The target is a T9SS C-terminal target domain-containing protein from Paracoccaceae.

Target sequence: MIRLGAAAALMAGPAGADPGLAACRAMAEDAARLACYDALPVAGQGRAFHGKGSGVTEPFEVSAPVEMHFDSDDAVMVLYLLDDQGRVVRNLHRGGAGAGRHLIEEPGRYHLQVNATGGWTIRLDPP

Starting binder sequence: QKENYYLSEEEMAAILEELKDYARREGFSKEEIEREALKAYRVFRELGGDESEEVLLEFLRSLQ

Co-folded model of the target and the binder:
Amino acid sequence: MIRLGAAAALMAGPAGADPGLAACRAMAEDAARLACYDALPVAGQGRAFHGKGSGVTEPFEVSAPVEMHFDSDDAVMVLYLLDDQGRVVRNLHRGGAGAGRHLIEEPGRYHLQVNATGGWTIRLDPP
Amino acid sequence: QKENYYLSEEEMAAILEELKDYARREGFSKEEIEREALKAYRVFRELGGDESEEVLLEFLRSLQ
Repeated sequence: MIRLGAAAALMAGPAGADPGLAACRAMAEDAARLACYDALPVAGQGRAFHGKGSGVTEPFEVSAPVEMHFDSDDAVMVLYLLDDQGRVVRNLHRGGAGAGRHLIEEPGRYHLQVNATGGWTIRLDPP
Repeated sequence: QKENYYLSEEEMAAILEELKDYARREGFSKEEIEREALKAYRVFRELGGDESEEVLLEFLRSLQ
């Protein structure tokens, strides 16, 4: 089904097109369609990461806004949100233990780099 | 080859101020705050340039 309403200034975020999923669904051959579905990027929403000290997460896809919740248990946590070209989109940090959050608004494929003195968690939730 | 991550002098100072505020709320002694700052400094060395030692030393002086 073709997604409509692309002219609206805001369709409640990216409710418009998802050409990857729609393109897969449009394939007539079952084997090709399944292979297409299998190649789709893993969505970021609902993912969680944890680690200690320095770490890098696996890539994730953002197609609609995602709220990133991060937590540190020690003196410092530095968190970099990197795009698919390796550029830092956001530099976040926290001194002392505690939590923070950041809204990822732009669609894209990302990963995270953490440099910290202790344990950390990062959770990707709906806004 | 080189990732685009680093901490500026301003960012390192801000992190140390946040750490101090946290530590004082939790009742840390001056010595304990200094130990936490040294832990943060090790991350700064991974990410920061030549400025990380100067930033740490200015912070430690400010605790006197």

All structures and binding changes here are computed predictions, not experimental observations.

Trial 1 is Y5->M/Y22->W. Binder Y5 lies against target Y80 and Q113, and binder Y22 against target G96 and A97. Relative to the starting design, predicted affinity is raised. Both new residues keep the same partners. A broader ring may cover the small G96 and A97 better, though either substitution could be responsible. This design becomes the template, the best so far, on which further substitutions are made.

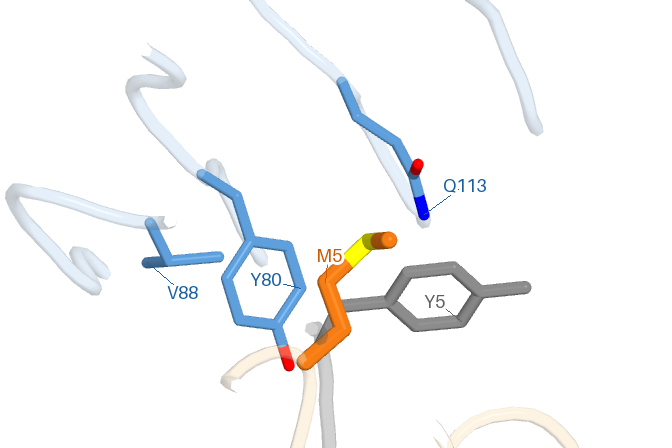
Y5->M beside target Y80, V88 and Q113, with the old side chain gray, the new one orange and target residues blue. These views use one predicted model apiece and draw its polar contacts as dashes; only those that persist from model to model count as bonds in the text.

Trial 2 is E11->K/E36->Q. E11 hydrogen-bonds to target N91 and touches H93, while E36 rests on target A75 near the like-charged D74. The predicted effect on binding is favorable. K11 hydrogen-bonds to the N91 backbone and to H93, and Q36 only grazes D74 and A75. Binder M5 and E18 gain hydrogen bonds to target Y80 and H93 respectively, while binder E46 loses one to target N115. The new bonds and the relief of charge repulsion may both help. Both substitutions enter the template.

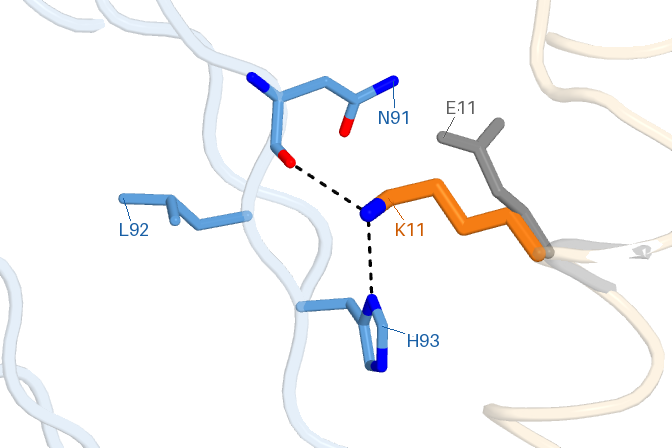
E11->K with target N91, L92 and H93.

Trial 3 is K2->Q/M5->W/Q36->F. K2 has no stable contact, M5 meets target Y80, V88 and Q113, and Q36 skims target D74 and A75. With these included, the binder is expected to track the template closely. W5 additionally reaches target L82, F36 settles on A75, and Q2 stays free. The extra aromatic contact brings no evident net gain, and the template stands.

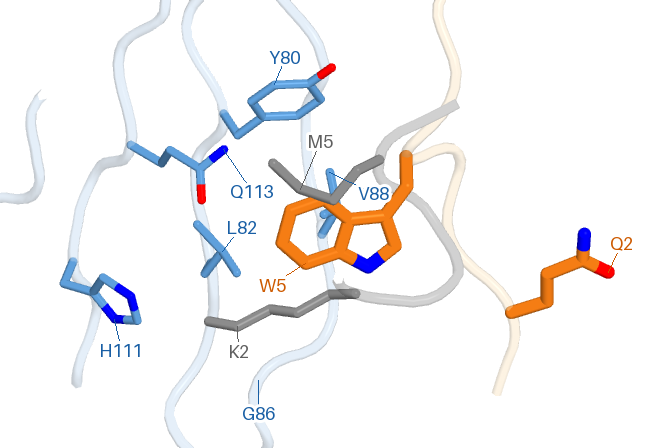
M5->W and K2->Q, with target residues including Y80, L82, V88 and Q113.

Trial 4 is L7->F/F44->I. L7 sits on target V78, and F44 has no lasting contact with the target. I'd call the pair neutral for predicted binding. F7 still covers V78, I44 stays clear, and small gains and losses occur elsewhere. Position 7 seems to accept either hydrophobic side chain. The template is unchanged.

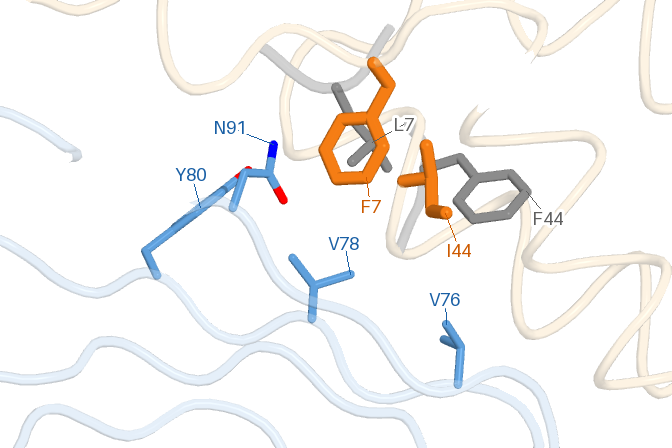
L7->F and F44->I with target V76, V78, Y80 and N91.

Trial 5 is N4->W/K11->I/E46->N. N4 touches target V88, K11 hydrogen-bonds to target N91 and H93, and E46 brushes target S54 and N115. The set appears to impair binding in the model. W4 and N46 find no stable partner, and I11 touches H93 but has no polar group to replace lysine's bonds. Binder M5 also loses target Y80 and Q113. Either loss could explain the drop, and the set is discarded.

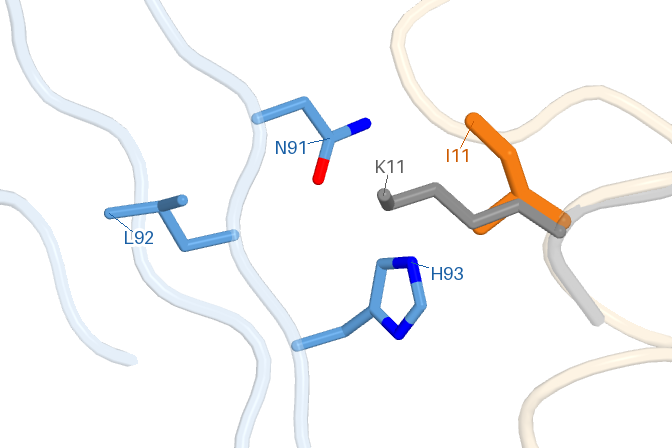
K11->I with target N91, L92 and H93.

Trial 6 is A14->H/I15->E. A14 is barely in reach of target H93, while I15 nestles against target V76 and H93. With this pair, computed binding comes out much weaker than for the template. H14 remains marginal. E15 gains a hydrogen bond to H93, but binder K11 loses its bonds to N91 and H93. Pressing a carboxylate against the nonpolar V76 probably costs more in lost hydration than one bond repays. Neither is kept.

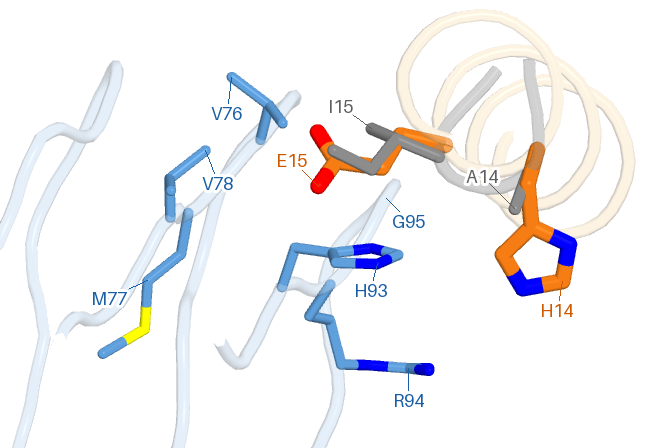
I15->E and A14->H, with target residues including V76, V78 and H93.

Trial 7 is E18->A/A40->T/F44->Y. E18 hydrogen-bonds to target H93 and the G95 backbone, A40 sits on target V76, and F44 has no stable target contact. Relative to the template, predicted affinity is sharply lowered. No reliable pose emerges, so new contacts cannot be read. Alanine cannot make E18's bonds, and threonine may crowd V76, but these explanations are tentative. The template stays.

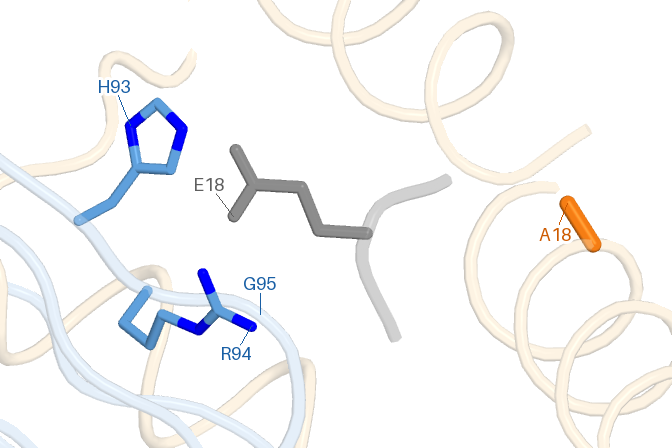
E18->A near target H93, R94 and G95, with the variant laid onto the template's pose.

Trial 8 is K11->H/A14->F/L47->K. K11 bonds to target N91 and H93, A14 grazes H93, and L47 lies across target V78, Y80 and N115. The predicted effect is unfavorable. H11 and F14 both lean on H93, but the hydrogen bonds from position 11 are gone. K47 keeps Y80 and N115 and loses V78, plausibly because a charged chain suits that nonpolar spot less than leucine does. None carries forward.

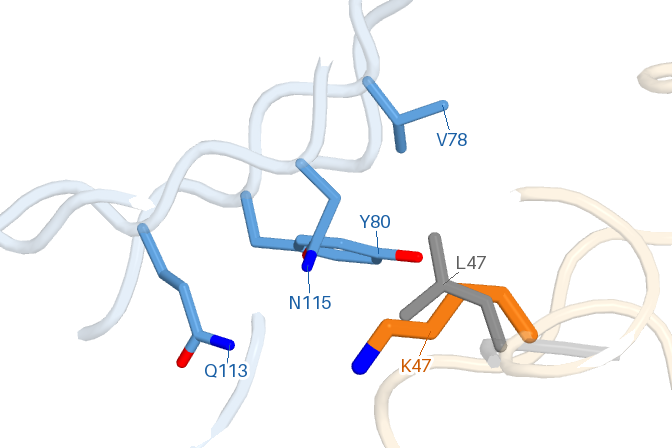
L47->K with target V78, Y80, Q113 and N115.

Trial 9 is L19->Y/A40->L/L47->N. L19 contacts target A75 and G95, A40 target V76, and L47 target V78, Y80 and N115. With these included, the binder is expected to fall far short of the template. It adopts a different pose, in which L40 touches A75 and V76, Y19 just reaches V76 and H93, and N47 is disengaged. Added bulk at 19 and 40, together with a lost hydrophobe at 47, may spoil the original fit. The template holds.

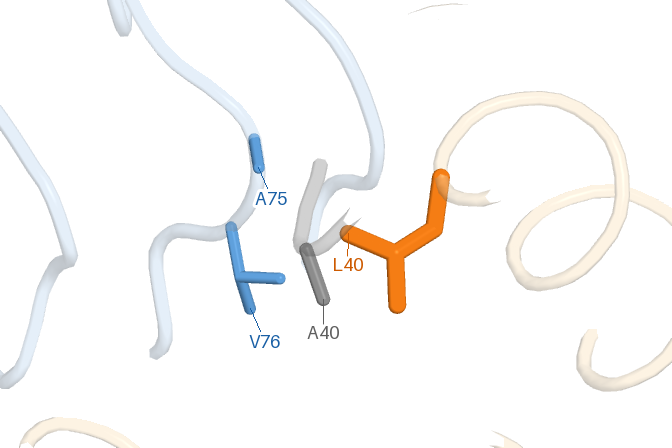
A40->L with target A75 and V76, with the old binder laid onto the new pose.

Trial 10 is F44->L/E51->D/E58->R. None of the three old residues has a persistent contact with the target. I'd call the set a winner for predicted binding. The new residues make no stable contact either. Binder K39 and A40 gain target A75, while M5 loses target Q113 and K11 no longer packs against target H93. These contacts do not explain the gain, which may involve the binder's own packing or charge. All three join the template.

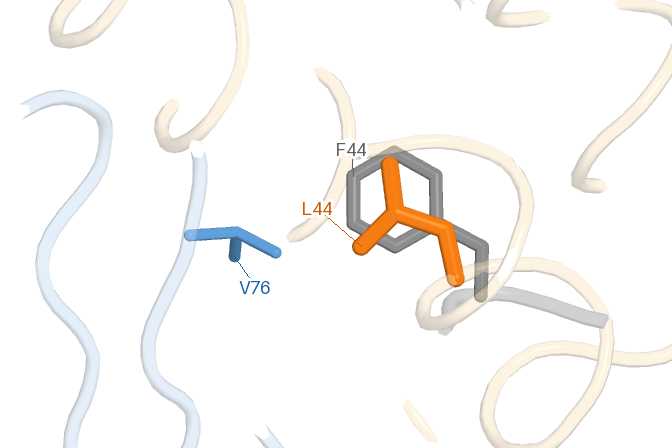
F44->L with target V76.

Trial 11 is N4->M/W22->V. N4 lightly touches target Y80, V88 and N91, and W22 covers target G96 and A97. The pair appears to impair modelled binding severely. M4 has no stable partner, V22 reaches only G96, and binder M5 loses V88. Valine is probably too small to span this loop as a ring does, although position 4 may share the blame. Both are dropped.

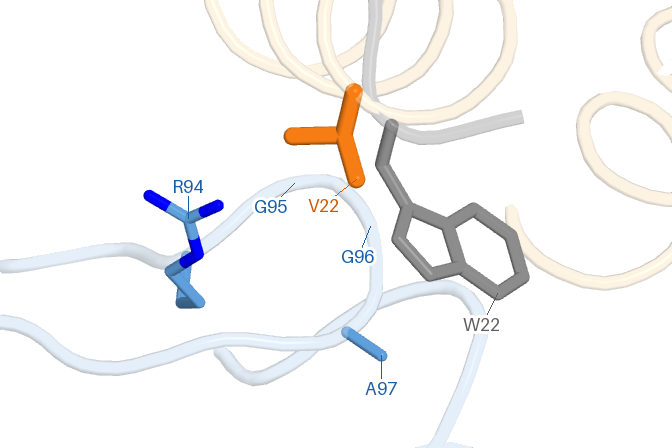
W22->V with target R94, G95, G96 and A97.

Trial 12 is A14->R/E18->D/L47->M. A14 skims target H93, E18 bonds to H93 and the G95 backbone, and L47 contacts target V78, Y80 and N115. With these, predicted binding comes out far weaker than for the template. R14 stays peripheral, D18 touches G95 but makes neither bond, and M47 loses V78. Aspartate seems too short, and methionine may lack the branched shape that fits leucine to V78. The template is retained.

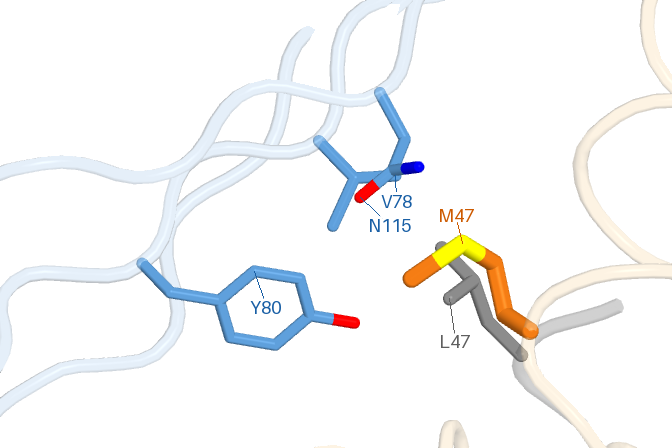
L47->M with target V78, Y80 and N115.

Trial 13 is N4->R/K39->Q/V43->A. N4 grazes target Y80, V88 and N91. K39 forms a salt bridge with target D74 and touches A75 and T117, and V43 fits against target V76, N115 and A116. Relative to the template, computed affinity is greatly lowered. The model cannot place this binder with confidence. Glutamine cannot form the salt bridge and alanine fills less space than valine, so the second helix may lose its hold. The set is discarded.

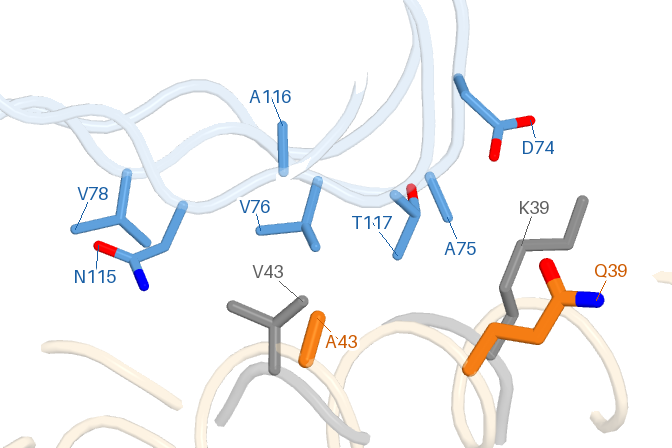
V43->A and K39->Q near target D74, V76, N115 and A116, with the variant laid onto the template's pose.

Trial 14 is E18->L/Q36->M. E18 hydrogen-bonds to target H93 and G95, and Q36 brushes target D74 and A75. The predicted effect is strongly unfavorable. L18 still lies on G95 but cannot hydrogen-bond, and M36 hardly meets A75. Binder R25 no longer sits near the like-charged target R94, yet this brings no rescue. Position 36 took phenylalanine in a neutral trial, so I suspect the loss of E18. Neither is kept.

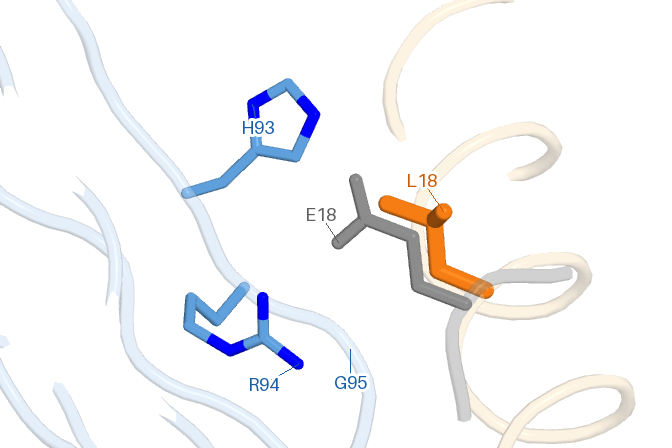
E18->L with target H93, R94 and G95.

Trial 15 is Y6->F/L47->R. Y6 just touches target N91, and L47 rests on target V78, Y80 and N115. With these included, the binder is expected to underperform the template by a wide margin. The pose shifts, neither new residue holds a contact, and binder L19, K39 and A40 each lose one. A long, charged arginine likely fits poorly on the patch leucine covered. The template stands.

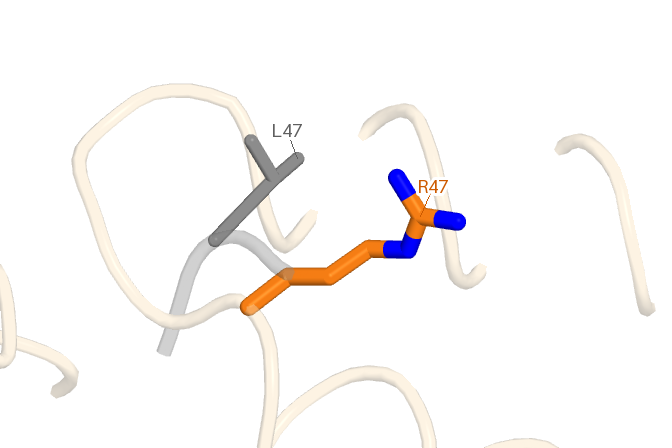
L47->R, with the old binder laid onto the new pose and no target residue close enough to draw.

Trial 16 is E3->D/E18->D. E3 makes a backbone-to-backbone hydrogen bond with target V88 and lies against R90, while E18 bonds to target H93 and G95. I'd call the pair a loser for predicted binding. D3 disengages, and D18 again touches G95 without either bond. Both charges are preserved, which suggests that side-chain reach matters at one or both sites. The pair is not adopted.

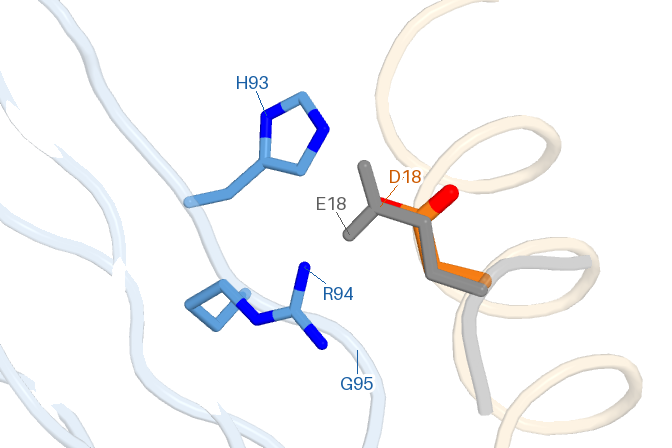
E18->D with target H93, R94 and G95.

The best design is the template from trial 10, carrying Y5->M/E11->K/Y22->W/E36->Q/F44->L/E51->D/E58->R. It has a confidently modelled interface and is predicted to bind far better than the starting design.

Final sequence: QKENMYLSEEKMAAILEELKDWARREGFSKEEIERQALKAYRVLRELGGDDSEEVLLRFLRSLQ

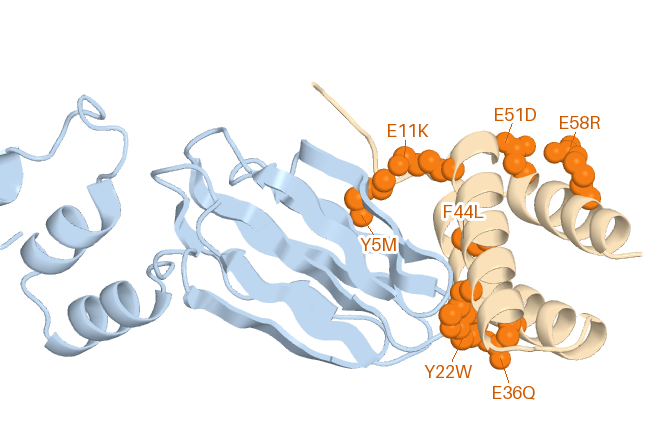
The final complex, with the target pale blue, the binder pale orange and side chains that differ from the start as orange spheres.

The predictions favor hydrophobic cover over the target's strands, flanked by polar groups of the right length, though no substitution was tested alone. Binder I15, A40 and V43 surround target V76, L7 and L47 cover V78, and M5 and L47 meet Y80. Along the target's 91 to 97 stretch, the favored residues are lysine at binder position 11 for N91, glutamate at 18 for H93 and the G95 backbone, leucine at 19 for G95, and a large aromatic at 22 for G96 and A97. Near target D74, they are lysine at 39 and an uncharged residue at 36. Binder E3 ties the N-terminal loop to target V88 and R90.

Positions 5, 7 and 36 seem to tolerate aromatics without predicted gain. The predictions argue against charge at 15, a shorter or nonpolar side chain at 18, and replacing K11 or L47. More tentatively, they disfavor extra bulk at 19 and 40, smaller residues at 22 and 43, and removing the positive charge at 39.